# Mutating a minibinder against an SRPBCC family protein

The target is an SRPBCC family protein from Flavobacteriales.

Target sequence: MNMILPVSCSIDLDFDNKQVWQIISEPGNLNKTHPFCKSNTVVEWDKDNHEDILEYLSGLVLHRNFYKWDEGKGYELKIGRKNGRKSKVIWKITGDKKTKLNITVYPHVYSDRNKISYFIIHTFFINPGLKKYLNSVLRGYKWYLENKQSVPRNHFGKHKWFS

Starting binder sequence: NEFFSSLSPEEQAEVLAVAQMKRELDGEGNDEESQRAIRQLFELLLSMFDEDSEFYQELKDAYNDSSGSASEKRSAMEDIINRYIAEEYL

Folding the sequences together gives this model.
């Protein structure tokens, strides 16, 4: 079995865990918080099922299927093109009155290639690209919580894959 | 880690060489070491693509561009590969 190298990023938020949970669990929240979001369309959002669609500024459309929902603490999802390979993503809130929000991605990109080619692509391109992406996404939540206004598109800079 | 331990000894040596090349490119190497690392990275990337592919030719052209600094060549290479990733793999 081929191992997938994860990419992880965290941000410290001067907000309590209930405030952070409220925004990351709100249906359609990426429309307000995600700097590369063109549109975030809810497919299903109830206590038993969560699914949405994220269209990026680049025109890329990814589907998010949430398979684990840990109320107040985080969730796990698969993201990818509708009929394509999926990447696992884990969102986790830690802390109480001040929180840390972590997003960890297990990217499918190039993971089906030989291990050395995978390591080269991951080390030089996937990991840095996803770290830059995740940092911008997390800063979007911080911006929204601090300003109570939608994050402007590309507010923290463009991204080569998503803008 | 589990990825590294899953590799043959020969593959482990290759991974360690790649990791060292990354450190040199990220500022741990002097100018000569950085230029060598960029050449090595180009050669590795070229070996990963079919010689008939558009991406192979683009990488080869960037590699052979005599007018670019090491930094400019790295940037051109990164732009090509990032476009490949965005078009083919996301």
């Amino acid at each position: 079995m081929n191992m997938i190298l994860p990419v992880s990023c965290s941000i410290d938020l001067d907000f309590d865990n209930k405030q952070v949970w409220q925004i990351i669990s709100e249906p359609g929240n990426l429309n307000k918080t995600h700097p590369f979001c063109k549109s975030n369309t809810v497919v299903e959002w109830d206590k038993d099922n969560h699914e949405d669609i994220l269209e990026y500024l680049s025109g890329l459309v990814l589907h998010r299927n949430f398979y684990k929902w840990d109320e107040g603490k985080g969730y796990e999802l698969k993201i990818g093109r509708k009929n394509g390979r999926k990447s696992k993503v884990i969102w986790k809130i830690t802390g109480d009155k001040k929180t840390k929000l972590n997003i960890t991605v297990y990217p499918h990109v190039y993971s089906d290639r030989n291990k050395i080619s995978y390591f080269i692509i991951h080390t030089f391109f996937i990991n840095p690209g996803l770290k830059k992406y995740l940092n911008s996404v997390l800063r979007g939540y911080k911006w929204y919580l601090e300003n109570k206004q939608s994050v402007p598109r590309n507010h923290f800079g463009k991204h080569k894959w998503f803008s | 880690n589990e990825f590294f331990s899953s590799l043959s000894p020969e593959e482990q040596a290759e991974v360690l060489a790649v990791a060292q090349m990354k450190r040199e490119l990220d500022g741990e190497g002097n100018d000569e070491e950085s230029q060598r690392a960029i050449r090595q990275l180009f050669e590795l990337l070229l070996s990963m693509f079919d010689e008939d592919s558009e991406f192979y030719q683009e990488l080869k052209d960037a590699y052979n561009d005599s007018s670019g600094s090491a930094s400019e060549k790295r940037s051109a290479m990164e732009d090509i590969i990032n476009r490949y990733i965005a078009e083919e793999y996301l």

Nothing here was measured: all structures and effects on binding are a model's predictions.

## V15A

The first candidate shortens V15, a residue in the binder's second helix that rests against target F119. Computed binding goes up, and this candidate becomes the parent.

Alanine still touches F119, and binder F3 gains a contact with target N2. A smaller side chain may let the helix settle more comfortably against the aromatic ring.

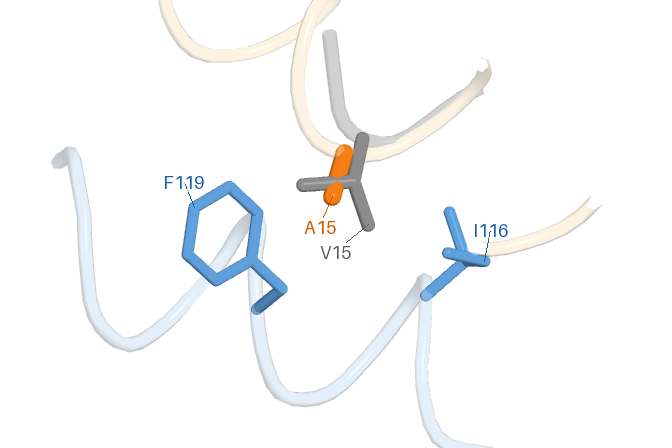
V15A beside target I116 and F119, with the old side chain in gray, the new one in orange and target residues in blue. Dashes in these pictures mark polar contacts in a single prediction; the text follows the consensus of the predictions, so the two can differ.

## L41W

Binder L41, in helix 3, lies against target F124 and is mutated to tryptophan. The predicted effect is negative, so leucine stays.

Tryptophan reaches both F124 and F125 on the target, but its neighbors rearrange: binder M21 loses F124, and binder V18 trades target F119 for F124. The bulky ring probably disturbs packing that already fits.

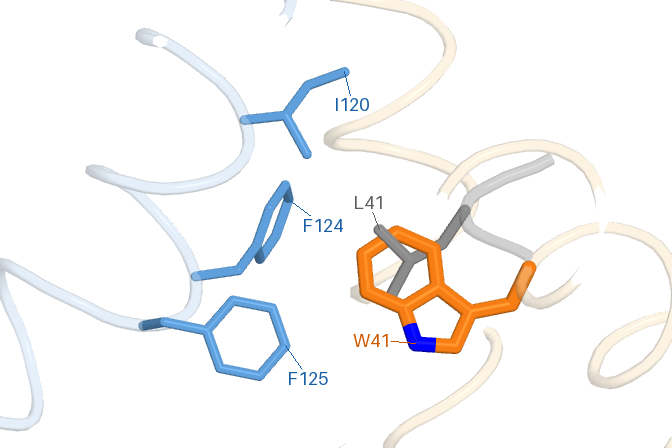
L41W with target I120, F124 and F125.

## L25S

Serine replaces binder L25, a helix 2 residue that also meets target F124. Predicted binding is greatly reduced, and the parent is retained.

Serine makes no lasting contact with the target, and binder M21 and V18 lose target F124 and F119, respectively. Backbone hydrogen bonds appear elsewhere, to target R81 and R113, but apparently cannot make up for the lost nonpolar cover around F124.

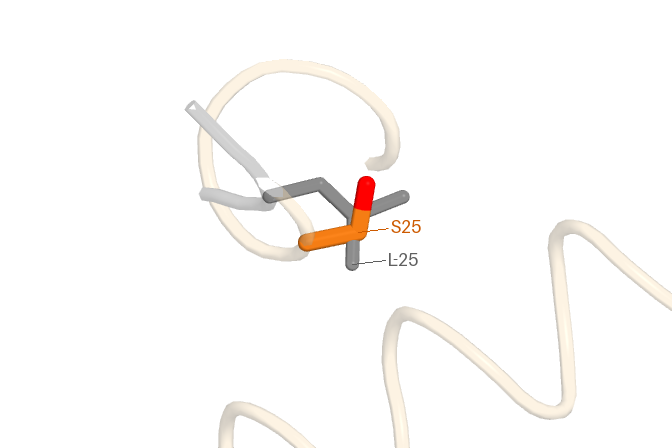
L25S, with the old binder overlaid on the new pose and no target residue near enough to draw.

## I81M

In helix 5, binder I81 contacts target F125. Changing it to methionine is predicted to boost binding, and the mutation joins V15A in the parent.

Methionine keeps the F125 contact while binder E78 gives it up, and binder V18 now touches target T123 and F124. A longer, more flexible side chain may adapt better to the ring and let the binder seat itself a little differently.

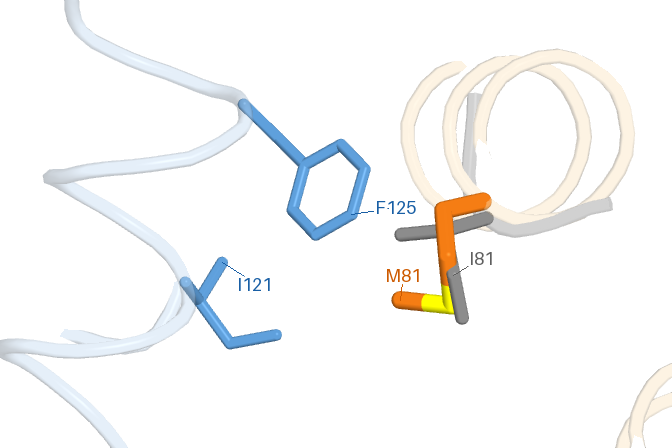
I81M with target I121 and F125.

## M81A

Binder M81, resting on target F125, is now cut back to alanine. Computed binding goes down sharply, so methionine is kept.

Alanine still touches F125 and binder E78 returns to it, while binder V18 loses target T123. All three residues tried at position 81 reach F125, so the likely difference is how well each covers it, with a lone methyl group covering least.

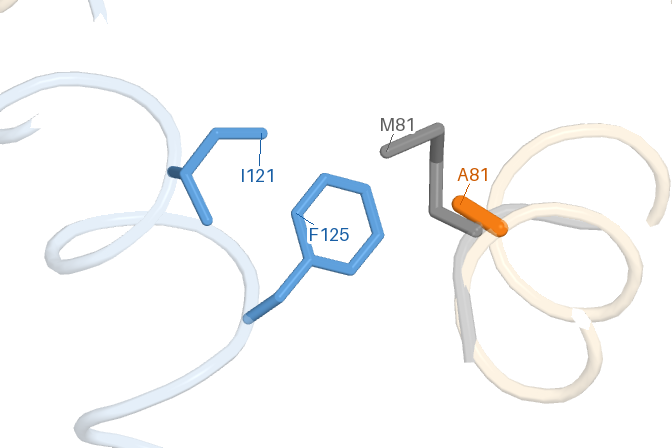
M81A with target I121 and F125.

## F3D

Binder F3, in helix 1, sits among target L5, K115, Y118 and F119. The candidate with aspartate here is inferior by the score and is set aside.

Of those partners, aspartate keeps only L5. Binder L7 and E11 shift to other target residues, and binder S6 loses its backbone hydrogen bond to target K115. A small charged group seems a poor substitute for a ring in this largely hydrophobic patch, even with a lysine nearby.

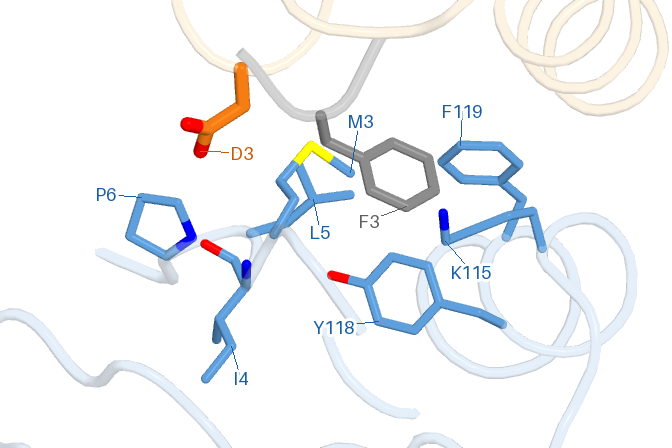
F3D among target M3, L5, K115, Y118 and F119.

## S6G

This mutation removes the side chain of binder S6, the helix 1 residue with the backbone hydrogen bond to target K115. Predicted binding is essentially unchanged, and the parent keeps serine.

Glycine makes the same bond, which suggests that the serine hydroxyl adds little.

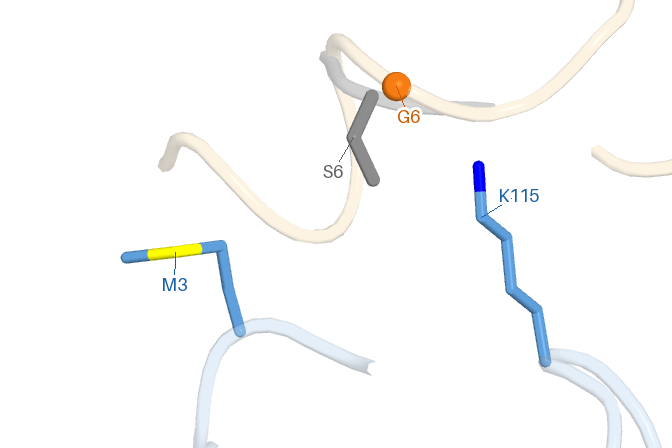
S6G with target M3 and K115.

## A86L

Binder A86, in helix 5, touches target W161 and is enlarged to leucine. The predicted effect is neutral, so the mutation is not carried forward.

Leucine also touches W161, while binder L90 loses target L60 and F162. Any benefit from the extra nonpolar surface may be offset by these losses.

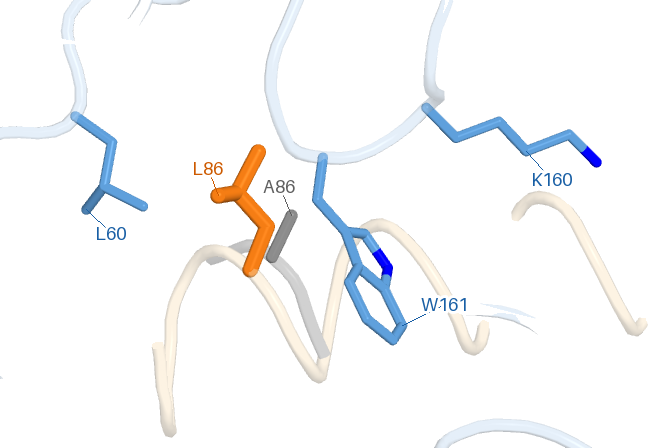
A86L with target L60, K160 and W161.

## E14Q

Glutamine replaces binder E14, which leans on target I116 from helix 2. Computed binding holds about level, and the parent stands.

The I116 contact persists. It probably depends on the side chain's length and shape, which the two residues share, more than on charge.

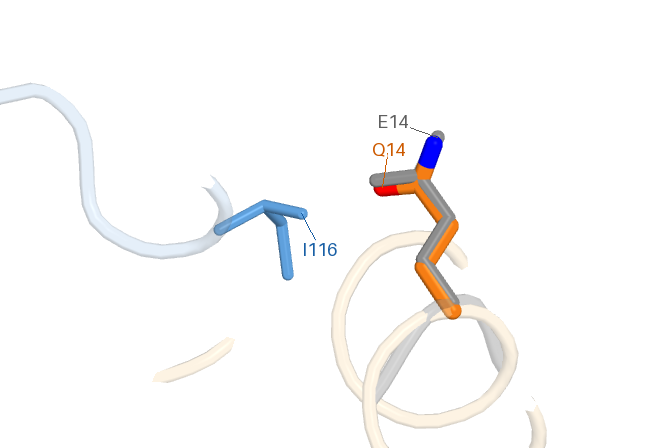
E14Q beside target I116.

## N82V

Binder N82, in helix 5, lies against target K160 and W161 and forms a hydrogen bond with the latter. Valine at this position is predicted to diminish binding, so asparagine remains.

Valine touches both residues and has a backbone hydrogen bond to W161. However, binder A86 loses W161, and binder L90 loses target L60 and F162. The branched side chain, lacking asparagine's amide, may position the end of the helix less favorably.

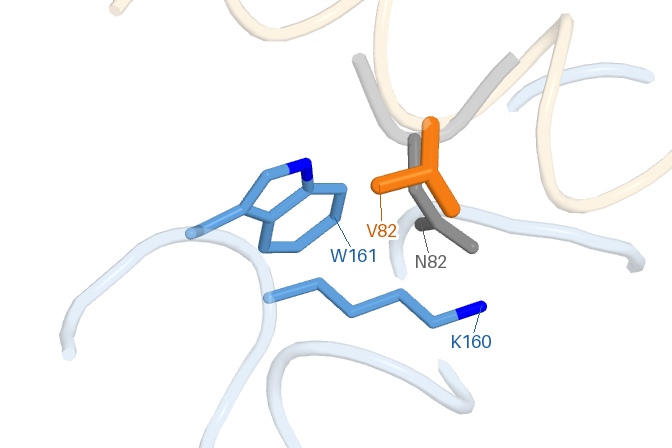
N82V with target K160 and W161.

## E11D

Binder E11, another helix 2 neighbor of target I116, is shortened to aspartate. The candidate is comparable to the parent by the score and is not adopted.

Aspartate only grazes I116, and the backbone hydrogen bond between binder S6 and target K115 disappears. Neither interaction appears to carry much weight.

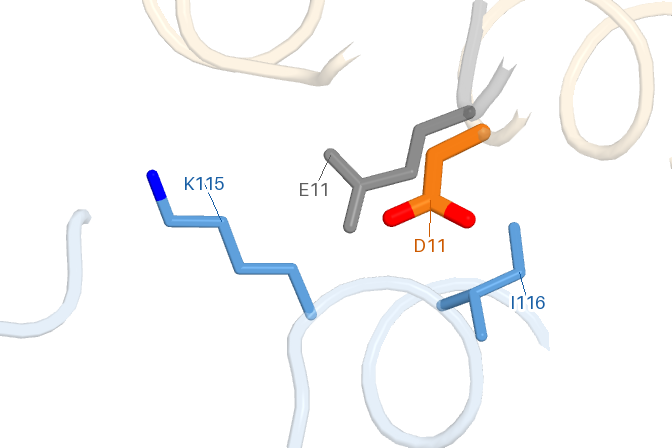
E11D with target K115 and I116.

## I85A

Alanine replaces binder I85, which projects from helix 5 onto target F125, I126 and W161. The predicted effect is strongly negative, and isoleucine is retained.

Alanine loses all of these partners and touches target Y110 instead. Nearby, binder Y89 loses a hydrogen bond to target R113, and binder L90 leaves target L60. Isoleucine likely fills a hydrophobic hollow that alanine is too small to span.

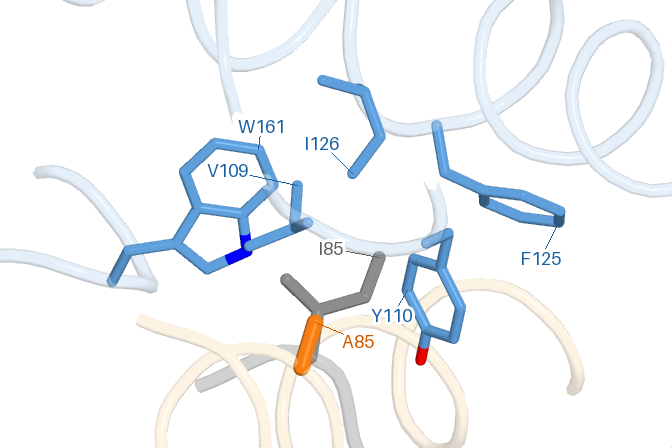
I85A with target V109, Y110, F125, I126 and W161.

## Y89E

Near the end of helix 5, binder Y89 contacts target V109 and Y110 and forms a hydrogen bond with target R113. With glutamate in its place, predicted binding is improved, and this candidate becomes the parent.

Glutamate preserves the V109 and Y110 contacts and forms a salt bridge with R113. Pairing opposite charges plausibly outweighs the loss of a backbone hydrogen bond between binder L90 and target R81.

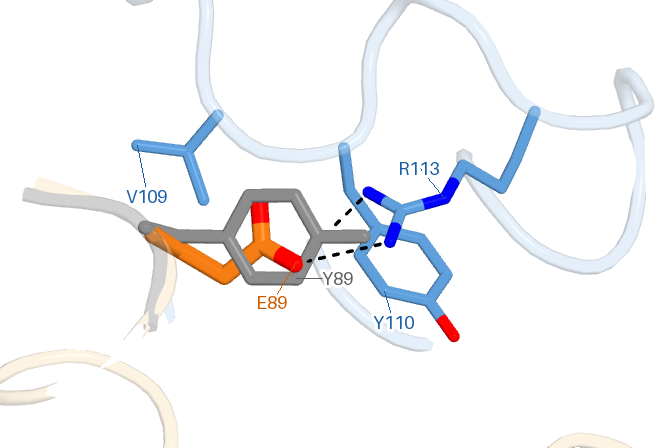
Y89E with target V109, Y110 and R113.

## M21L

Binder M21, in helix 2, borders target F124 and is mutated to leucine. Computed binding stays about the same, so the parent keeps methionine.

Leucine maintains the F124 contact, suggesting that either medium-sized hydrophobic side chain serves here.

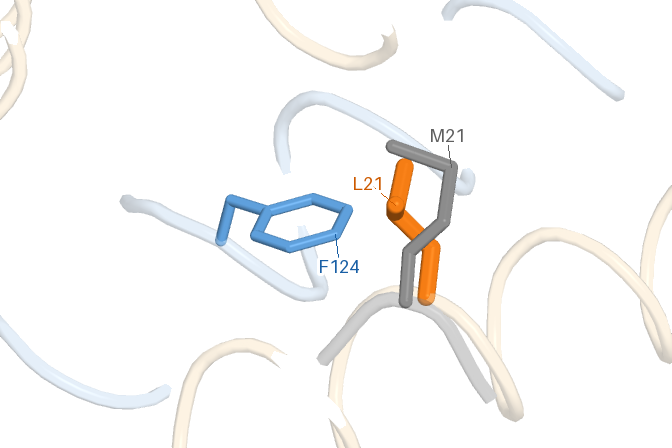
M21L beside target F124.

## A86R

Arginine now replaces binder A86, the helix 5 residue next to target W161. Predicted binding is effectively unchanged, and alanine stays.

Arginine keeps the W161 contact and adds a hydrogen bond to the backbone of target K160. That bond may only repay the cost of restraining a long, well-hydrated side chain.

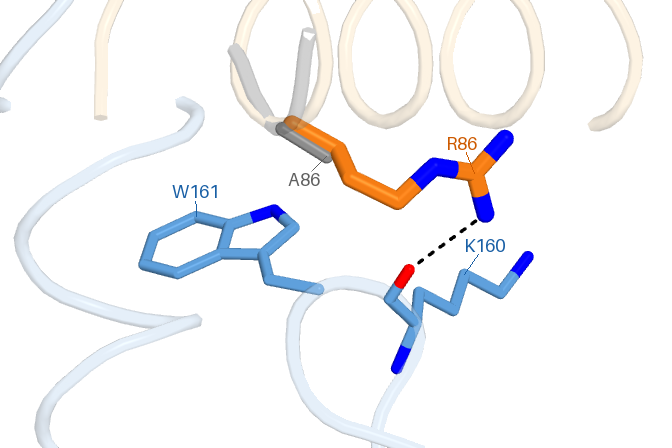
A86R with target K160 and W161.

## V15A + I81M + Y89E

The best design carries V15A + I81M + Y89E. It is far superior to the starting binder by the score, and its interface is predicted with confidence.

Final binder sequence: NEFFSSLSPEEQAEALAVAQMKRELDGEGNDEESQRAIRQLFELLLSMFDEDSEFYQELKDAYNDSSGSASEKRSAMEDIMNRYIAEEEL

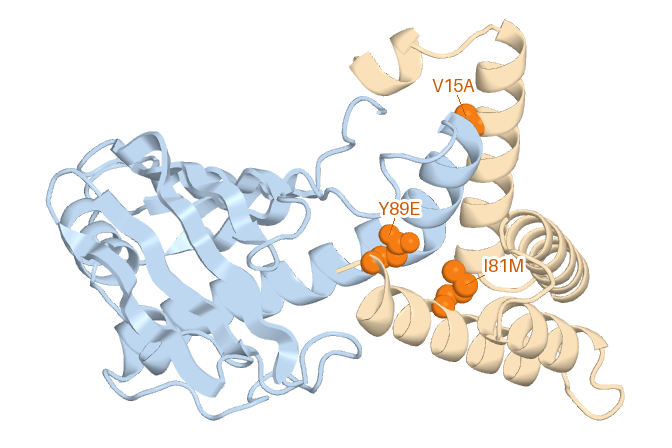
The whole final complex, with the target in pale blue, the binder in pale orange and the side chains of V15A + I81M + Y89E as orange spheres.

## What the predictions favor

The predictions favor well-fitted hydrophobic side chains over the target's aromatic residues. The clearest cases are binder L25 on target F124, binder M81 on target F125, and binder I85 across target F125, I126 and W161. A small residue at any of these positions greatly reduces computed binding. Size must still suit the site: alanine is preferred to valine at binder position 15, against target F119, and leucine to tryptophan at position 41.

Polar residues are favored where they have a partner, as with binder N82 at target W161 and binder E89 opposite target R113. Binder position 3, beside target Y118 and F119, instead does better with its aromatic ring. Binder positions 6, 11, 14, 21 and 86 tolerate the mutations tried but show no predicted gain from them.

The changes to avoid, according to the model, are shrinking binder residues 25, 81 or 85, crowding position 41, putting an acid at position 3, and exchanging the amide at position 82 for a branched nonpolar group.